The target is the BclA C-terminal domain-containing protein from Geomicrobium; the sequence used may cover just one of its domains. The site considered here spans several β-strands and their adjoining loops, with a mixture of aliphatic, polar and acidic side chains.

Target sequence: MGNYFNSRHFRHCEDGIEINNNLINGPGVVGTGTIPTTPTVPTTPPGDLSFGIFNTVTATVAAGANVPLDTNTTLIGTAISHAPGDAEIVLNEPGTYSITYTAVATGLTVGDAVGLQILQDATLIPGSATTGTSPATLTGSATVTVTTVPSVVVLNNTNDATLTDVTVNVSKTA

The starting design is a 65-residue minibinder: SLDDVESIERTDERLRGRDRVLFRLRSKDGTIRDKFFSKYADIIEENYKRRFPGKPFRTIPPNYN

The two are predicted to dock like this:
Amino acid sequence: MGNYFNSRHFRHCEDGIEINNNLINGPGVVGTGTIPTTPTVPTTPPGDLSFGIFNTVTATVAAGANVPLDTNTTLIGTAISHAPGDAEIVLNEPGTYSITYTAVATGLTVGDAVGLQILQDATLIPGSATTGTSPATLTGSATVTVTTVPSVVVLNNTNDATLTDVTVNVSKTA
Amino acid sequence: SLDDVESIERTDERLRGRDRVLFRLRSKDGTIRDKFFSKYADIIEENYKRRFPGKPFRTIPPNYN
Repeated sequence: MGNYFNSRHFRHCEDGIEINNNLINGPGVVGTGTIPTTPTVPTTPPGDLSFGIFNTVTATVAAGANVPLDTNTTLIGTAISHAPGDAEIVLNEPGTYSITYTAVATGLTVGDAVGLQILQDATLIPGSATTGTSPATLTGSATVTVTTVPSVVVLNNTNDATLTDVTVNVSKTA
Repeated sequence: SLDDVESIERTDERLRGRDRVLFRLRSKDGTIRDKFFSKYADIIEENYKRRFPGKPFRTIPPNYN
């Protein structure tokens, strides 16, 4: 009998008000006190905690290349997905996300420029870029608005560098 | 930022049995940056076109010579 929530299984109730539990072999329709099937409602959506922390211990990254993120230290919910080793973080729900990053950047020579920034769908998010002179700790952030899903974000490296202790945090905030 | 994208050119390549998509990004100042994608290229292209309908996006055939 497999999956019998189908309508053939719901018999008409002939008379009476029956108890509302589905154990009754009541066929059919009882005068149902169900009035609205209110769609409604659940008004208590589960708390949608959506949060990811992604780490790379070390990576040597060419100028213009995206930073690979080797480890999903934390990944909660389905709004944020990431495969270990990918640079790309995929945002699967419309809304607003907060992203922060930190890394130690060592360029080819002391004093060389180093930089990190966040791209959403290949486009720089204004305000997300941080620059420094090697060696430097680069810390930055972005607010990302997603209207069409899925959307792809990356941490993008602007100058040849070895990046160590890379941490990227992503939270859905609305 | 100095790296604002004004246009994107896409080239689909197949190299050693792997698919690779090159996005060539041009900034306002004429700076060109190449970025390589594979499994996310179609998503990125669609989102770019939807967000920035006035910015050029072109697909260029690959040169395998």

Every structure and outcome below comes from a prediction model, and none was measured. Each trial makes one edit to the binder and is compared with the parent sequence, the best design up to that point.

## Trial 1: F52→W

The edit enlarges a loop aromatic. The model cannot reliably place the starting design on the target, so F52 has no known partner. The variant ranks worse. Its placement is also uncertain, leaving no contacts to explain the result.

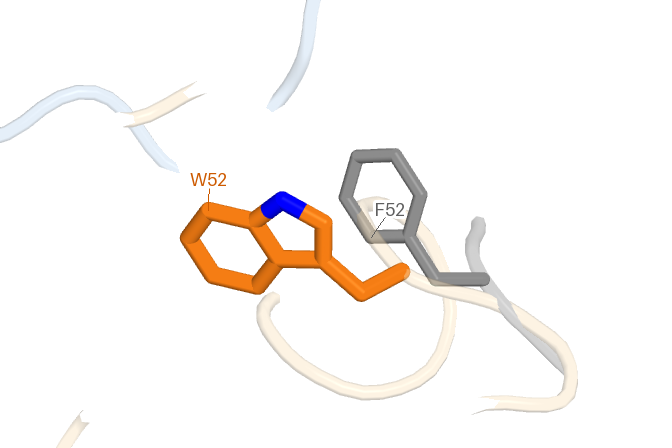
F52→W, with the old binder overlaid on the new pose, the old side chain gray and the new one orange; target residues, blue in these close-ups, are too distant to appear. Here and below, any dashes link polar atoms that lie close in one sampled model; some don't hold up in repeat predictions, and the text doesn't count them.

## Trial 2: N47→I

A branched hydrocarbon replaces the amide of N47 in helix 1, again with no dependable contacts to start from. The predicted effect is negative. The complex remains ill-defined and offers no structural explanation.

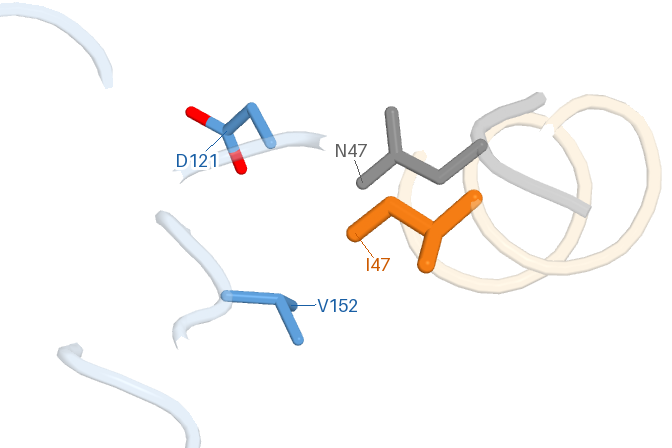
N47→I near target D121 and V152, with the old binder overlaid on the new pose.

## Trial 3: K35→Y

K35, in strand 3 of the still unplaced binder, becomes tyrosine. By the model, the variant is far more likely to bind, and it becomes the parent sequence. The binder now has a defined position, with Y35 lying against target L119, A122 and N156. A flat ring probably covers this largely nonpolar patch better than a flexible, charged lysine does.

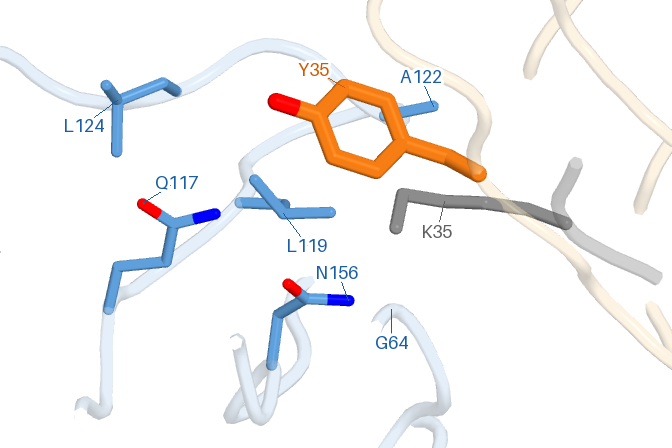
K35→Y among target G64, Q117, L119, A122, L124 and N156.

## Trial 4: D34→N

This edit removes the charge from D34, a strand 3 residue that only grazes target G64. The result ranks far worse. N34 grazes G64 just as before, and binder Y35 gains a hydrogen bond to target Q117. These contacts do not explain the drop; the carboxylate may matter within the binder itself.

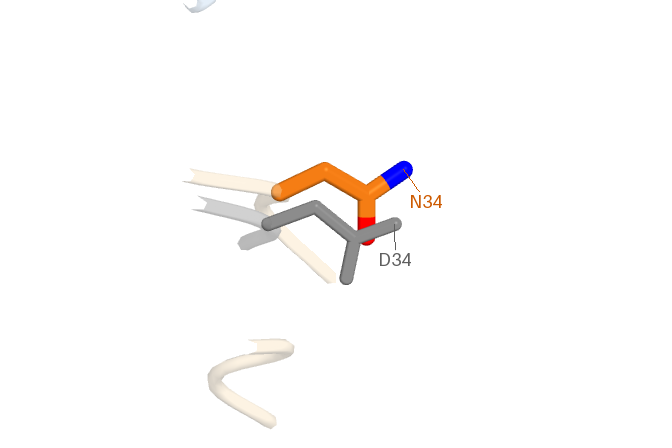
D34→N, with no target residue near enough to show.

## Trial 5: Y35→W

Tryptophan replaces the tyrosine that rests on target L119, A122 and N156. The model rates this variant less likely to bind. W35 retains L119 and A122 and forms a hydrogen bond to the A122 backbone, but loses N156. The smaller ring seems to fit the whole patch better.

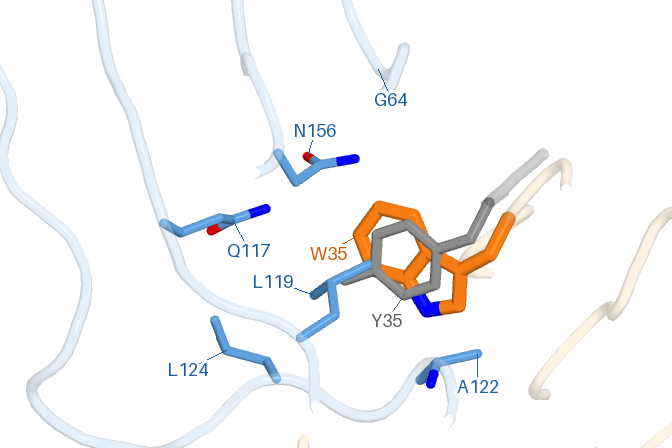
Y35→W beside target L119, A122, N156 and their neighbors.

## Trial 6: F23→E

F23, in strand 2, makes slight contact with target A122 and is changed to glutamate. The predicted effect is strongly negative. The model can no longer place the binder with confidence. Because the original contact is so light, the phenyl ring may serve mainly to support the binder's fold, a role that a charged group fills poorly.

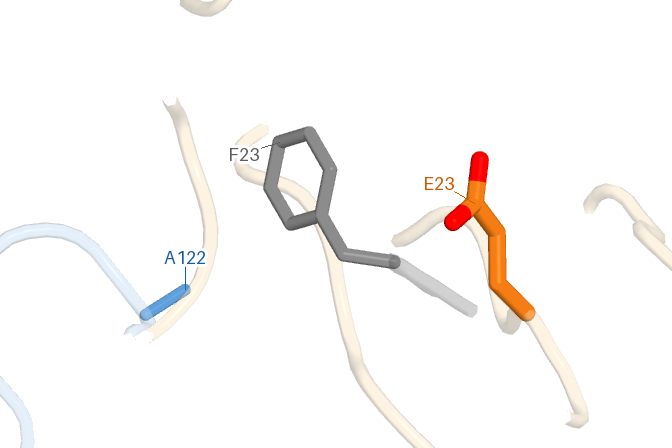
F23→E and target A122, with the variant overlaid on the earlier design's pose.

## Trial 7: L25→M

Another strand 2 residue that brushes target A122, L25, becomes the longer, unbranched methionine. This design ranks worse. M25 and binder F23 and I44 all settle against A122, but binder Y48 loses its packing and backbone hydrogen bond there, and binder K39 no longer rests against target D86. The rearrangement apparently costs more than the added contact returns.

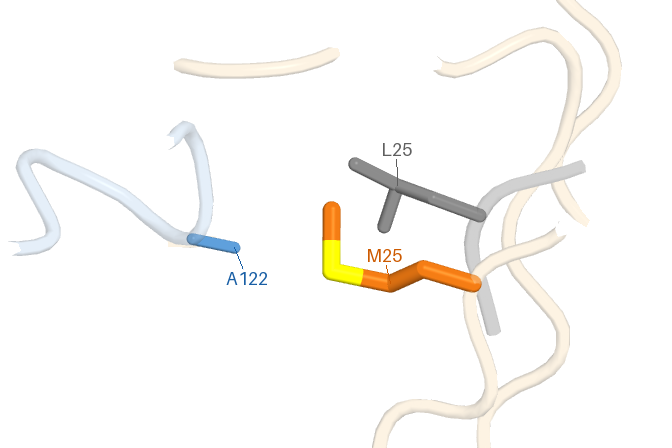
L25→M next to target A122.

## Trial 8: N47→I

The isoleucine edit returns, now in the parent sequence carrying Y35. Here N47 lies against target D121 and forms hydrogen bonds to it and to the backbone of target P150. The variant is much less likely to bind, by the model, and its position becomes uncertain. Isoleucine's side chain cannot donate hydrogen bonds, which probably leaves these target groups without a partner.

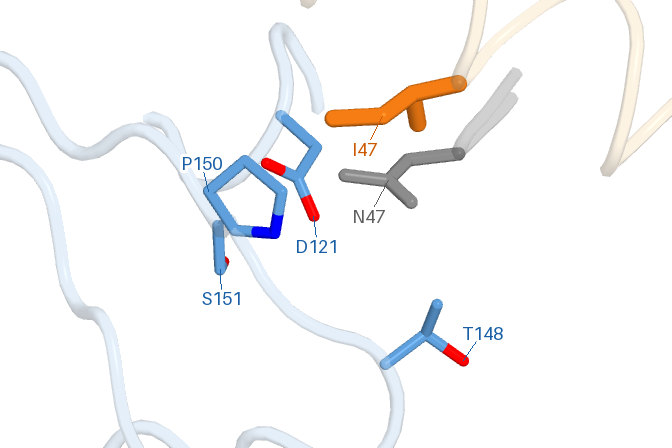
N47→I with target D121, T148, P150 and S151.

## Trial 9: F37→W

The edit enlarges F37, a strand 3 residue that contacts target A122 and V154. The ranking is far worse. W37 keeps V154 but exchanges A122 for target E88. Binder Y35 gains contact with target G64, and I44 with A122, while Y48 loses its interactions with A122 and K39 its packing against target D86. The indole is probably too large for this central position and shifts its neighbors.

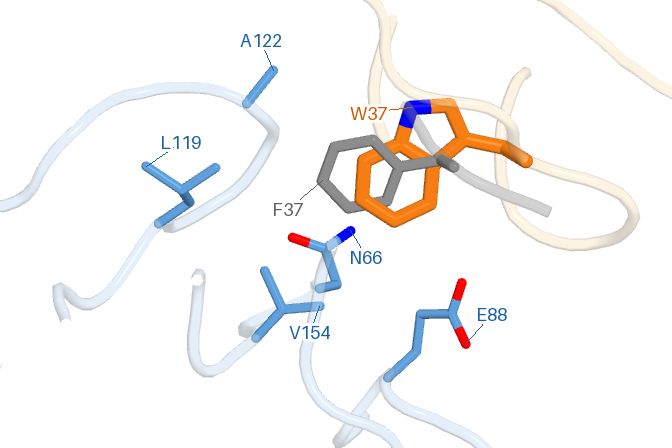
F37→W among target N66, E88, L119, A122 and V154.

## Trial 10: F23→Y

A hydroxyl is added to F23, the ring at the edge of target A122. The predicted effect is large and negative. Y23 has no consistent target contact, although binder K39 gains a backbone hydrogen bond to target E88 and binder I43 meets target V152. Together with the glutamate result, this suggests that position 23 tolerates polar groups poorly.

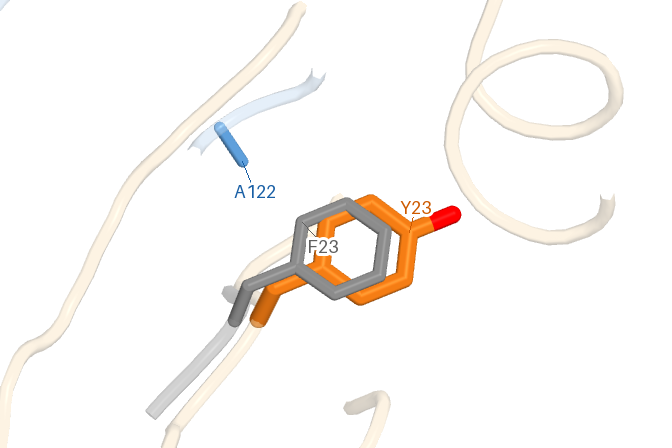
F23→Y near target A122.

## Trial 11: N47→F

Phenylalanine replaces N47, the hydrogen-bonding partner of target D121 and the P150 backbone. The variant ranks far worse, and no reliable complex emerges. A ring and a branched chain thus fare alike, pointing to the missing polar group as the likely shared cause.

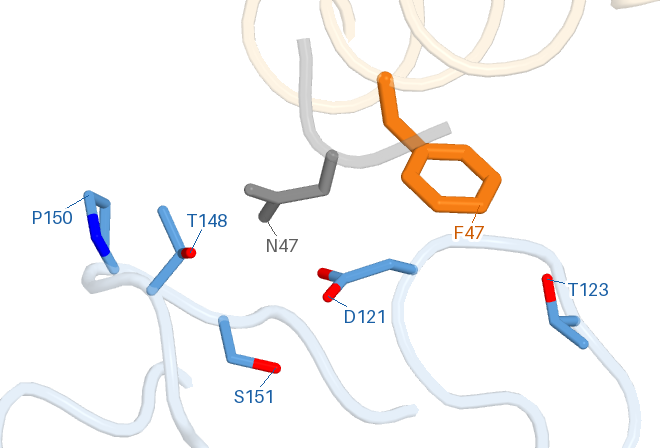
N47→F with target D121, T123, T148, P150 and S151.

## Trial 12: K39→Y

Loop residue K39, which lies along target D86 and forms a salt bridge with it, becomes tyrosine. By the model, binding is far less likely. The binder loses its defined placement. The edit both removes a positive charge and adds a bulky ring beside acidic target residues, and either could contribute.

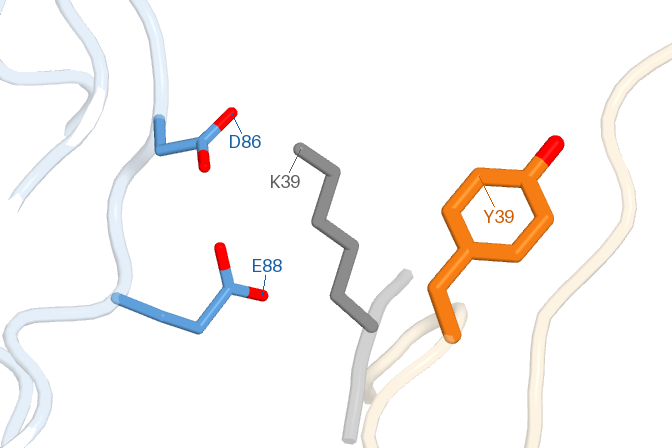
K39→Y beside target D86 and E88, with the variant overlaid on the earlier design's pose.

## Trial 13: I44→F

I44, in helix 1, sits against target D121 and V152 and is replaced by phenylalanine. The predicted effect is sharply negative, with no trustworthy arrangement of the two chains. Both residues are hydrophobic, so size or shape is the probable problem where the helix meets the target.

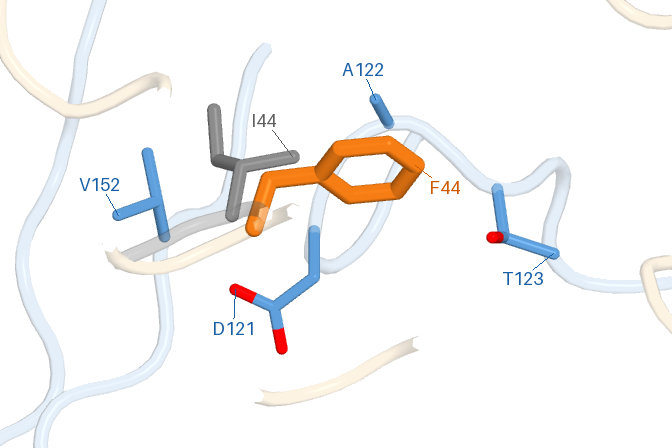
I44→F among target D121, A122, T123 and V152, with the variant overlaid on the earlier design's pose.

## Trial 14: S27→L

Leucine replaces S27, a strand 2 residue with no persistent target contact. The variant ranks better and becomes the parent sequence. L27 also stays off the target, but binder F23 now sits firmly against target A122, and the binder K39 backbone forms a hydrogen bond to target E88. The benefit appears indirect, perhaps because leucine steadies the binder's sheet.

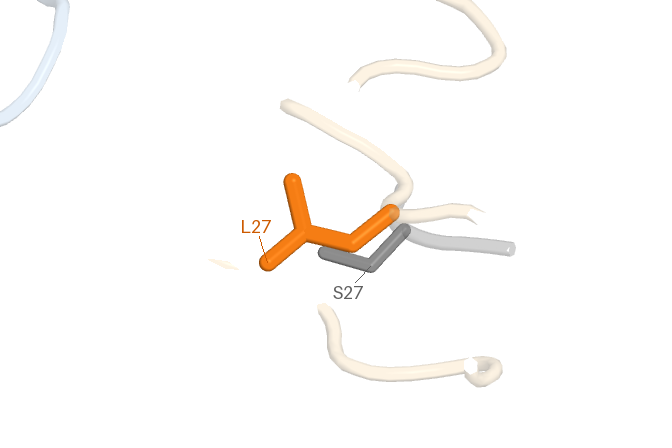
S27→L, with no target residue near enough to show.

## Trial 15: Y48→L

Y48, in helix 1, contacts target A122 and forms a hydrogen bond to its backbone; the edit substitutes leucine. The model finds this design more likely to bind, so it is the new parent sequence, carrying Y35, L27 and L48. L48 only brushes target D121, A122 and T123. The tyrosine's hydrogen bond is evidently dispensable, and a smaller, helix-favoring side chain may let the helix seat more easily.

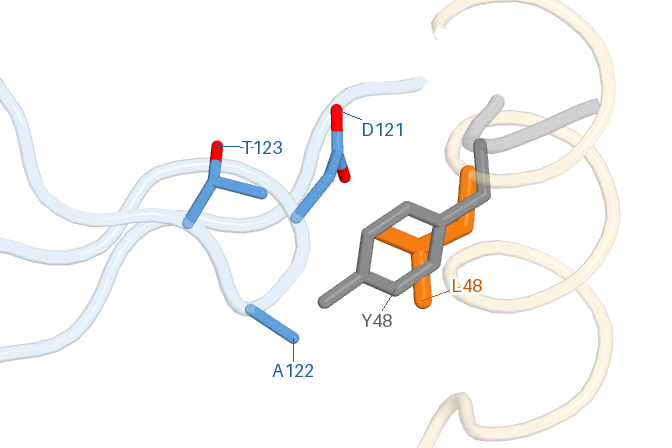
Y48→L beside target D121, A122 and T123.

## Trial 16: N47→Q

This edit lengthens N47 by one methylene, moving the amide that bonds to target D121 and the P150 backbone. The ranking is essentially unchanged, and the parent sequence keeps asparagine. Q47 still contacts D121 and bonds to the P150 backbone, but trades the D121 hydrogen bond for bonds to the side chain and backbone of target T148. Unlike isoleucine and phenylalanine, an amide of either length appears to satisfy this polar patch.

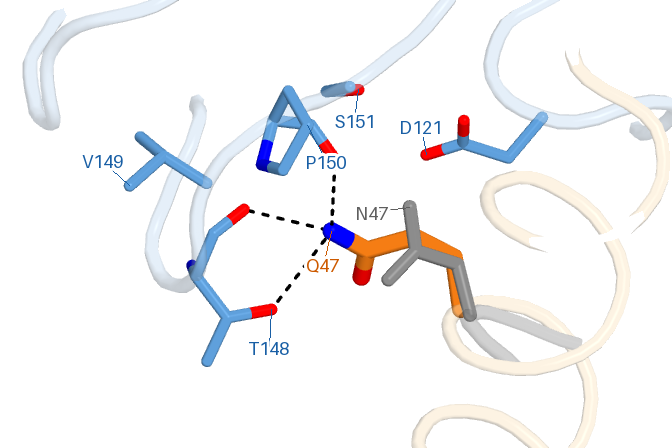
Q47 replacing N47 among target D121, T148, V149, P150 and S151.

## Trial 17: F36→Y

F36, in strand 3, reaches target N66 through a backbone hydrogen bond and is changed to tyrosine. The predicted effect is neutral, and the edit is not carried forward. Y36 preserves that bond and adds contact with target G64. The tolerance probably reflects an interaction made by the main chain, which the edit leaves intact.

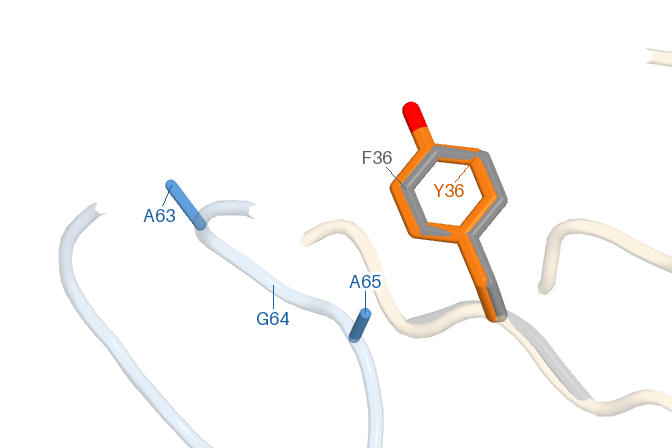
F36→Y near target A63, G64 and A65.

## Trial 18: K39→P

Proline replaces K39, which in this parent sequence contacts target D86, forms a salt bridge with it, and makes a backbone hydrogen bond to target E88. The variant ranks worse and is dropped. P39 and binder F37 rest against E88, but the K39 interactions disappear, as does a hydrogen bond from binder S38 to E88. Proline has neither a charge nor a backbone NH, which plausibly explains the loss. Its penalty is milder than tyrosine's, though in a different parent sequence, suggesting that bulk also counted against the ring.

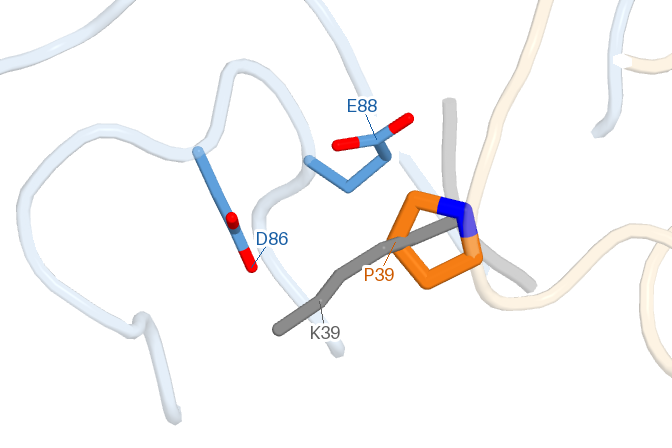
K39→P beside target D86 and E88.

## Final design

The best design is the one from trial 15, combining K35→Y, S27→L and Y48→L. It ranks far better than the start, and its interface is predicted with confidence.

Final sequence: SLDDVESIERTDERLRGRDRVLFRLRLKDGTIRDYFFSKYADIIEENLKRRFPGKPFRTIPPNYN

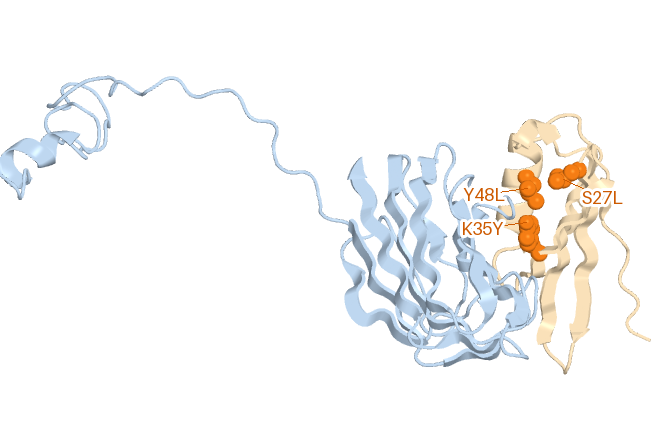
The final complex, with the target pale blue, the binder pale orange and side chains that differ from the start as orange spheres.

## What the target wants from a binder

The predictions favor moderately sized aromatics over the patch formed by target L119, A122, V154 and N156: tyrosine at binder position 35, the largest gain, and phenylalanine at 37 and 23. Beside them, the backbone of binder position 36 bonds to target N66 and accepts either phenylalanine or tyrosine.

At the acidic target residues D86 and E88, the model favors lysine at binder position 39, supported by hydrogen bonds from S38. Along helix 1, it favors a compact aliphatic residue at 44, against target D121 and V152, and an amide at 47, near target D121 and P150. Binder Y40 (on target E88, V90 and V152), I43 (on P150), R50 (on T148) and R51 (bonding to T123 and the Q120 backbone) complete the modelled interface, but were not varied.

Positions with little or no target contact also matter: the predictions prefer leucine at 25, 27 and 48, and aspartate at 34. They disfavor tryptophan at 35 or 37, phenylalanine at 44, polar groups at 23, hydrophobic side chains at 47, and tyrosine or proline at 39. An added contact is not enough to improve a design, as several variants gain one and still rank worse.